# Substitutions in a nanobody against XisI

The target was the XisI protein from Herpetosiphon, or possibly one domain of it: MAMPCPDTLGACTMQTVFDREQQQYMVVVAGWHGQHRIHQCLVHIAYHDERVWIHCDHTIHGIPERLIAAGIPASRILQVFPLASLRIP

The starting binder was a nanobody (VHH): DVQLQASGGGSVQAGGSLRLSCVASQNIFTDYDIGWYRQVPGSQRERVALIVLEFKFPAGSVEGRFTISRDNAKNSIYLQMNNLKPEDSAVYYCRAYDGGDYWGQGTQVTVSS

Predicted complex (target, then binder):
């Protein structure tokens, strides 16, 4: 799962992290755009309580559609809207 | 185009074990969701176990008894089936999915009481 860096160089990297014990999957873009630090979650999902919890999904096609196509019932897929949505745009 | 070849089926007594294998013609782990499904004649195929984004999703009826795994170096998907029951008898199919569906030819599992 890839999201391109801005036009600035290859100054960013994309890291995939999977914790099998805590059932956490993350993709993070980290790097620099000029003097500005880039550190952004592209994907963060967790699996617990027989449900997929989507905390962050900036993929082009969307994680929910991918899971449904694989056979996961839609009722077991939850998009989490955390308090972070209170941030000022 | 991905070609999948399933094997490892057979006849076993209830309580026994089998290990199914599925070999892909190319690397299927970077861009593919993978899984095992089963079908009894006259029914729709049902999910047995999947790997999507590193997560394993066993069906409730097989949780604790069946384990899906993969070996990226061998382009292979496995299903370890323990404590088999007669209701597990079916044709088992491996699948790879990247927006298109690629299915193995199936392997028969028969569990006798």
């Amino acid at each position: 799962m890839a999201m391109p860096c801005p036009d600035t160089l290859g100054a960013c990297t994309m890291q995939t992290v999977f914790d099998r014990e805590q059932q956490q999957y993350m993709v993070v873009v980290a790097g620099w755009h000029g003097q500005h630090r880039i550190h952004q979650c592209l994907v963060h999902i967790a699996y617990h309580d027989e449900r997929v919890w989507i905390h962050c999904d900036h993929t082009i096609h969307g994680i929910p559609e991918r899971l449904i196509a694989a056979g996961i019932p839609a009722s077991r897929i939850l998009q989490v809207f955390p308090l972070a949505s209170l941030r000022i745009p | 185009d991905v070609q999948l070849q399933a094997s490892g089926g057979g006849s076993v007594q209830a309580g026994g074990s089998l290990r199914l294998s599925c070999v892909a013609s190319q690397n299927i782990f970077t861009d593919y969701d993978i899984g095992w499904y089963r079908q009894v004649p006259g029914s729709q195929r049902e999910r047995v176990a999947l790997i999507v984004l590193e997560f394993k999703f066993p069906a409730g009826s097989v949780e604790g008894r069946f384990t899906i795994s993969r070996d990226n170096a061998k382009n292979s998907i496995y299903l370890q089936m323990n404590n088999l029951k007669p209701e597990d008898s079916a044709v088992y199919y491996c699948r790879a999915y990247d927006g298109g569906d690629y299915w193995g030819q199936g392997t028969q599992v028969t569990v006798s009481s």

Residues are numbered sequentially along each chain, not by an antibody scheme. Every structure and binding effect described here was predicted by computation, and none was measured.

The site combined a helical face of the target (I63, R66, L67, A69, A70), the following loop (G71, I72), and strands rich in aromatic residues (F18, Y25, Y47). The binder's CDR2 lay across all three. Its D33, in CDR1, formed a salt bridge with target R66, while R95 and Y97, in CDR3, met target A69.

## F to I at position 57 and D to R at position 98

Binder F57, in CDR2, rested against target Y47, V52 and I72, while D98, in CDR3, made no steady contact. This candidate was predicted to bind more tightly than the starting design, and both substitutions were kept. I57 touched only Y47, and R98 made no lasting contact. The contacts did not explain the gain, and neither substitution could be credited alone.

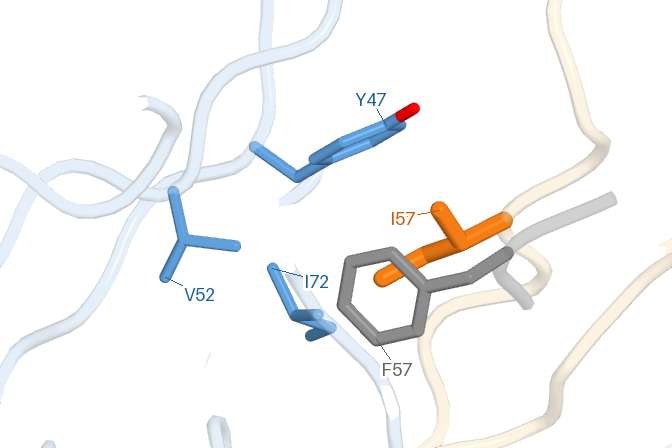
F to I at position 57 beside target Y47, V52 and I72, with the old side chain gray, the new one orange and target residues blue. Throughout, dashed lines are the polar contacts of just the one model drawn; the text goes by what most predictions agree on, which may be fewer bonds.

## L to F at position 53 and D to E at position 101

Binder L53, in CDR2, touched target Y25 and R66, while D101, in CDR3, had no steady partner. When the pair was modeled, the complex was stabilized, and both substitutions were carried forward. F53 added target I45, I63 and L67 to its contacts, although binder Y37 lost a hydrogen bond to the backbone of target A70. E101 remained unengaged. The larger ring plausibly filled a hydrophobic hollow between helix and strands, but it was not tested separately.

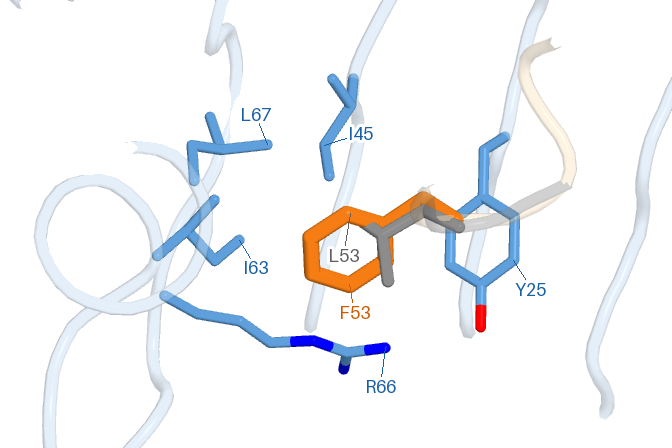
L to F at position 53 among target Y25, I45, I63, R66 and L67.

## D to E at position 33 and I to A at position 57

Binder D33 paired with target R66 and touched A70, and I57 now lay against target Y47 and I72. Binding was expected to decrease sharply relative to the best design so far. No reliable binding arrangement emerged. Glutamate may have been too long for the salt bridge, or alanine too short to cover its hydrophobic neighbors.

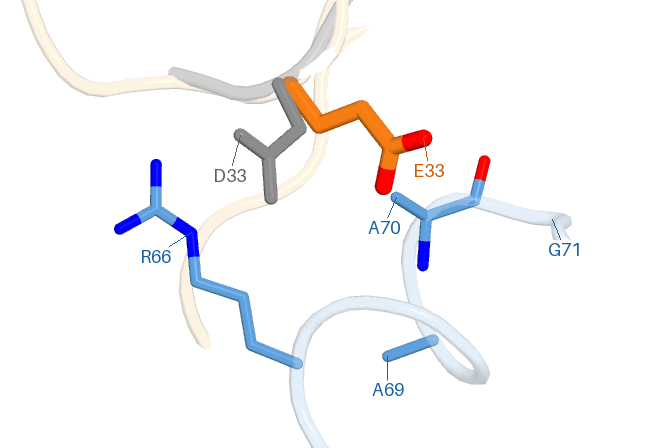
D to E at position 33, overlaid on the earlier pose near target R66, A69, A70 and G71.

## L to S at position 50

Binder L50, in CDR2, covered target A70, G71 and I72, where the helix ended. The serine candidate was computed to be far looser than the best design so far. The binder sat differently, and S50 held no steady contact. A small polar side chain probably could not replace leucine's nonpolar cover.

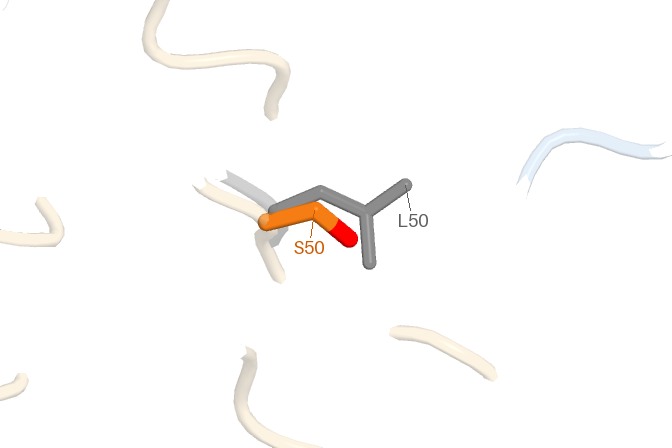
L to S at position 50, with the old binder overlaid on the new pose and no target residue near enough to draw.

## I to L at position 57

Binder I57 contacted target Y47 and I72. The predicted effect of its isomer, leucine, was destabilizing. L57 reached the same two residues, but binder L50 lost its contact with target A70. Moving the side chain's branch point may have disturbed the neighboring packing.

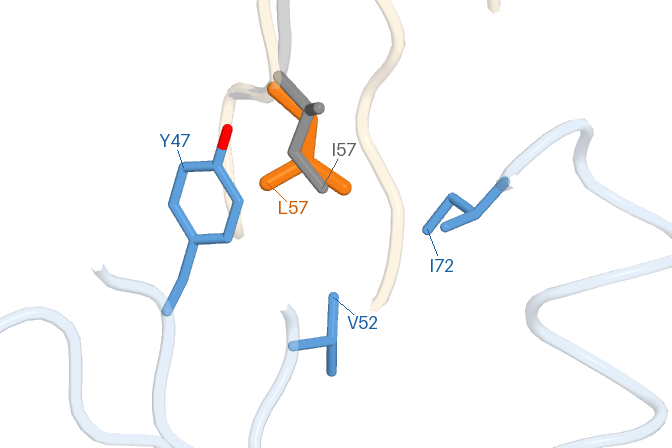
I to L at position 57 beside target Y47, V52 and I72.

## E to D at position 54 and F to L at position 55

In CDR2, binder E54 lay against target F18 and Y25, and F55 touched target F18, Q23, Q24, Y25, I45, A46 and Y47. This candidate was predicted to bind more loosely than the best design so far. D54 traded its packing for a salt bridge with target R20, and L55 no longer reached F18.

Elsewhere, binder Y37 and K56 gained hydrogen bonds and P58 met target Y47, while binder D33 and V52 lost target A70 and L50 lost G71. The new polar contacts apparently did not repay the lost packing.

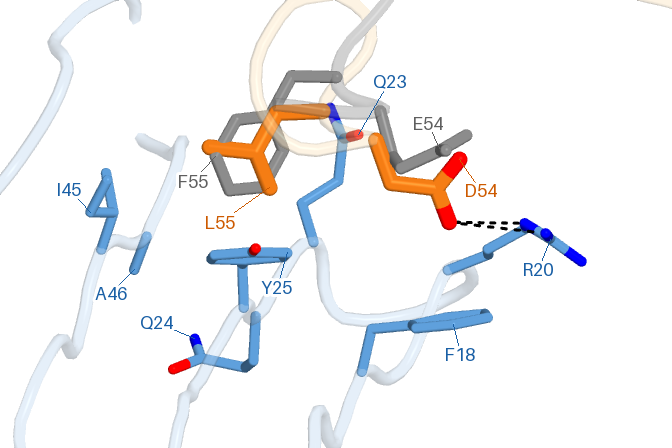
E to D at position 54 and F to L at position 55 near target F18, R20, Q23, Q24, Y25, I45 and A46.

## D to P at position 33 and R to M at position 95

Binder D33 held the salt bridge to target R66, and R95 donated hydrogen bonds to the backbone of target A69 and A70. Modeling these substitutions greatly destabilized the complex, leaving its geometry uncertain. Proline could not supply the negative charge, nor methionine the side-chain hydrogen bonds, so either loss might have been responsible.

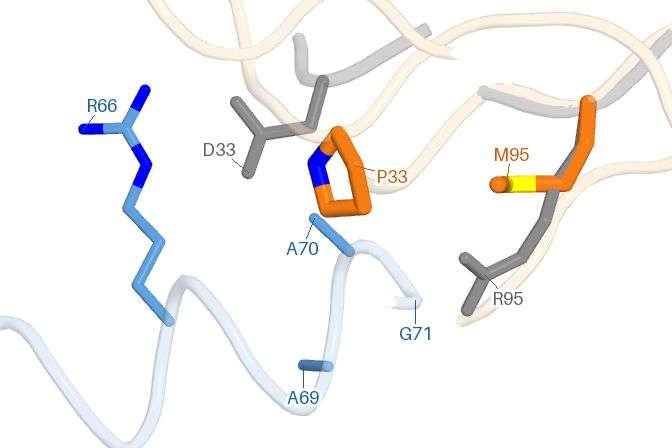
D to P at position 33 and R to M at position 95, overlaid on the earlier pose near target R66, A69, A70 and G71.

## E to W at position 54

Binder E54 rested on the rings of target F18 and Y25. With tryptophan there, binding was expected to fall far below that of the best design so far. The binder could not be placed with confidence. Aromatic neighbors might seem to invite another ring, but tryptophan may have been too bulky for this part of the loop.

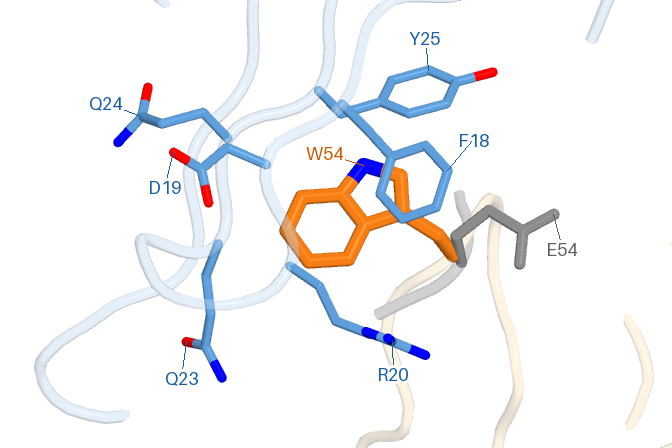
E to W at position 54 near target F18, D19, R20, Q23, Q24 and Y25.

## Y to K at position 97

Binder Y97 touched only target A69. The lysine candidate was predicted to be much looser than the best design so far and had no dependable docked structure. A flexible, charged side chain was probably a poor partner for alanine's methyl group, especially beside binder R95 and R98.

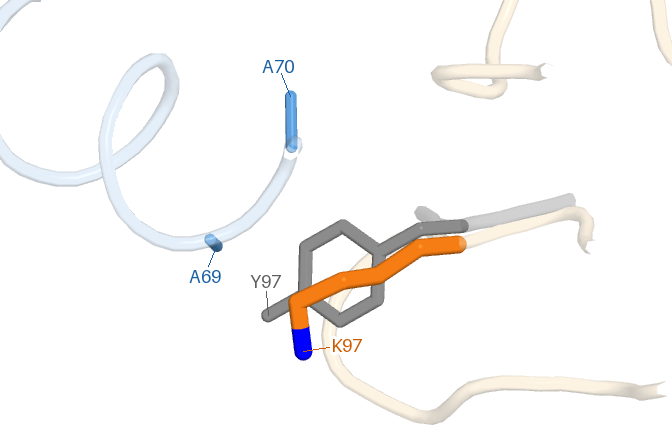
Y to K at position 97, overlaid on the earlier pose near target A69 and A70.

## D to W at position 33

Binder D33 sat against target A70 while pairing with R66. The computed effect of tryptophan was strongly destabilizing, and no convincing complex formed. This substitution removed the charge and added bulk beside the helix. Together with the glutamate and proline candidates, it suggested a need for a short acidic side chain.

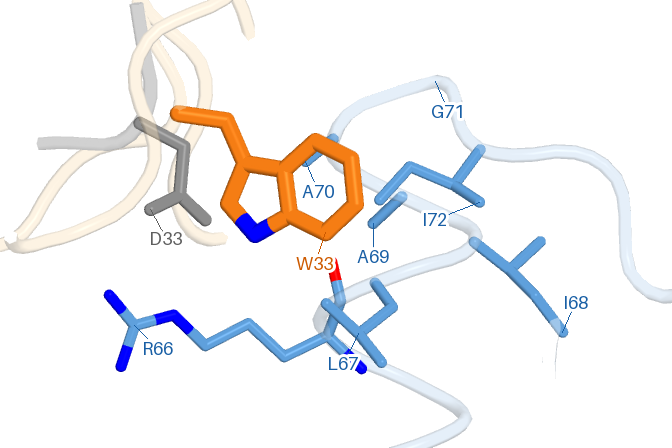
D to W at position 33, overlaid on the earlier pose near target residues R66 through I72.

## L to P at position 50 and Y to N at position 97

Binder L50 covered target A70, G71 and I72, and Y97 met target A69. This candidate was predicted to bind far more loosely than the best design so far, without a well-defined position on the target. Proline may have distorted the binder's backbone, and asparagine offered little nonpolar surface, but their effects could not be separated.

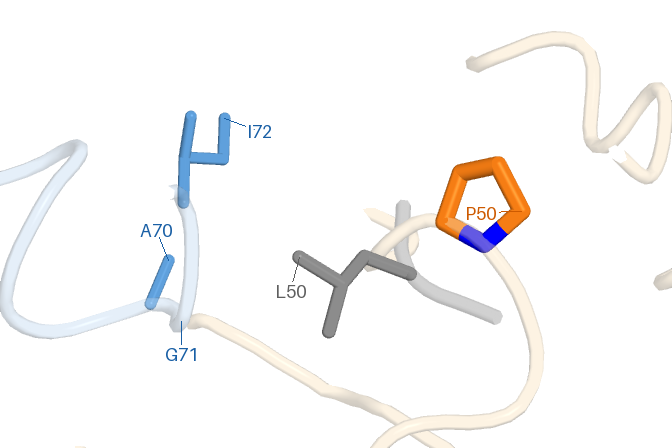
L to P at position 50, overlaid on the earlier pose near target A70, G71 and I72.

## L to Y at position 50 and F to L at position 53

Binder L50 lay over the end of the target helix, and F53 contacted target Y25, I45, I63, R66 and L67. In the model, the substitutions severely destabilized the complex, and its arrangement was unresolved. Leucine at 53 had been accommodated in earlier designs, so suspicion fell mainly on the tyrosine.

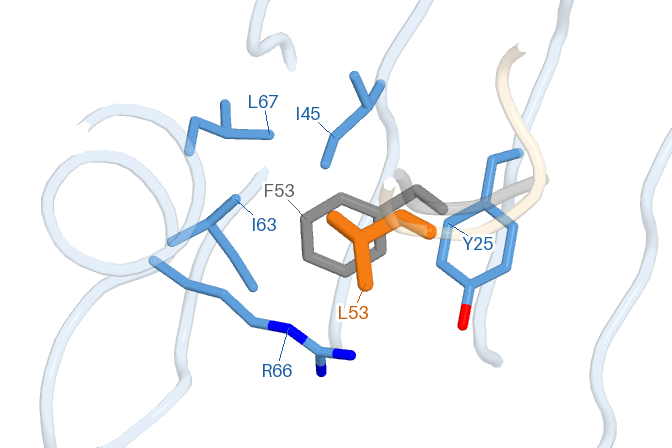
F to L at position 53 among target Y25, I45, I63, R66 and L67.

## L to Y at position 50

Here binder L50, against target A70, G71 and I72, was changed alone. Binding was expected to drop steeply relative to the best design so far, again with no trustworthy placement. Tyrosine was therefore sufficient for a large predicted loss. With the serine result, this suggested a snug space suited to a medium-sized aliphatic side chain.

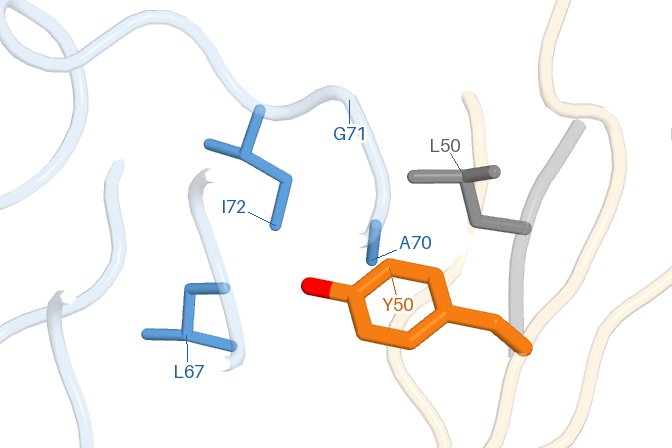
L to Y at position 50 near target L67, A70, G71 and I72.

## F to Y at position 53 and Y to L at position 97

Binder F53 occupied the hollow between the target's helix and strands, and Y97 touched target A69. The candidate was computed to be far looser than the best design so far. The binder adopted another orientation, with Y53 against target M14 and L97 lacking a steady partner. Burying a hydroxyl in the hollow may have been costly, although the leucine could also have contributed.

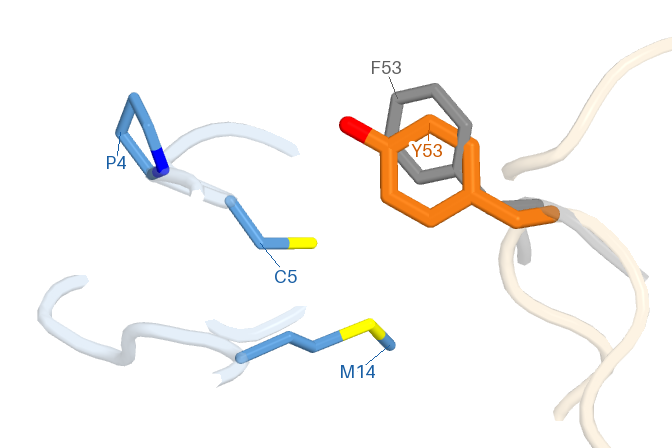
F to Y at position 53 near target P4, C5 and M14, with the old binder overlaid on the new pose.

## Y to V at position 97

Binder Y97 presented a large ring to the small target A69. The predicted effect of valine was stabilizing, and this candidate became the best design so far. V97 touched the same residue, so the contacts alone did not explain the gain. A compact, beta-branched side chain may have suited this spot better than the longer or more polar ones tried.

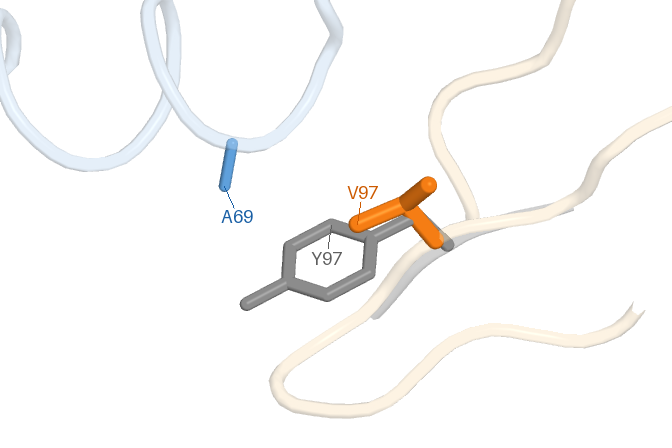
Y to V at position 97 beside target A69.

## F to M at position 55 and I to Y at position 57

Binder F55 contacted target F18, Q23, Y25, I45, A46 and Y47, and I57 touched target Y47 and I72. This candidate was predicted to bind much more loosely than the best design so far, and no clear binding mode was found. Methionine may have lacked the flat surface needed among the aromatic rings, or tyrosine may have crowded position 57.

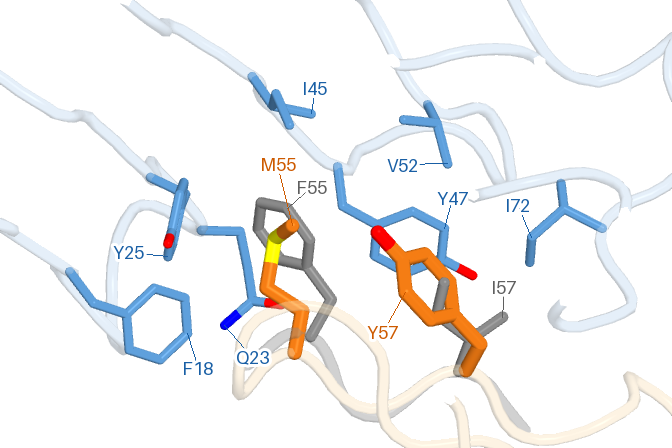
F to M at position 55 and I to Y at position 57, overlaid on the earlier pose near target F18, Q23, Y25, I45, Y47, V52 and I72.

## The resulting design

The best design overall carried F53, I57, V97, R98 and E101 in place of the starting residues: DVQLQASGGGSVQAGGSLRLSCVASQNIFTDYDIGWYRQVPGSQRERVALIVFEFKIPAGSVEGRFTISRDNAKNSIYLQMNNLKPEDSAVYYCRAVRGGEYWGQGTQVTVSS

It was predicted to bind far better than the starting nanobody, although its modeled interface was only moderately confident.

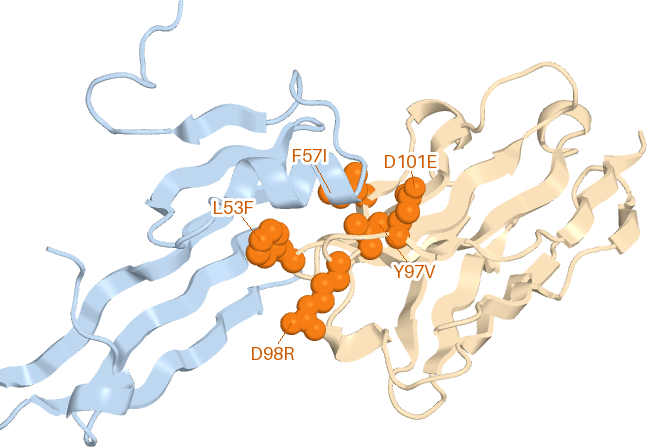
The whole complex, with the target pale blue, the binder pale orange and side chains that differ from the start shown as orange spheres.

## What the target wanted from a binder

The predictions favored a closely fitted, largely hydrophobic CDR2. Leucine at binder position 50 covered the helix end, V52 met target L67 and A70, and phenylalanines at 53 and 55 lay in the hollow and across the strands. Glutamate at 54 rested on target F18 and Y25, and isoleucine suited 57 better than leucine.

Around that core, the models favored aspartate at binder position 33 for target R66 and compact valine at 97 for A69. They retained arginine at 95 for the backbone of target A69 and A70, although it was never changed alone. Binder R98 and E101 had no demonstrated role.

The predictions argued against tryptophan at 33 or 54, serine or tyrosine at 50, and lysine at 97. Pairs that replaced either phenylalanine also fared worse, and even a new salt bridge did not rescue a candidate that had lost packing.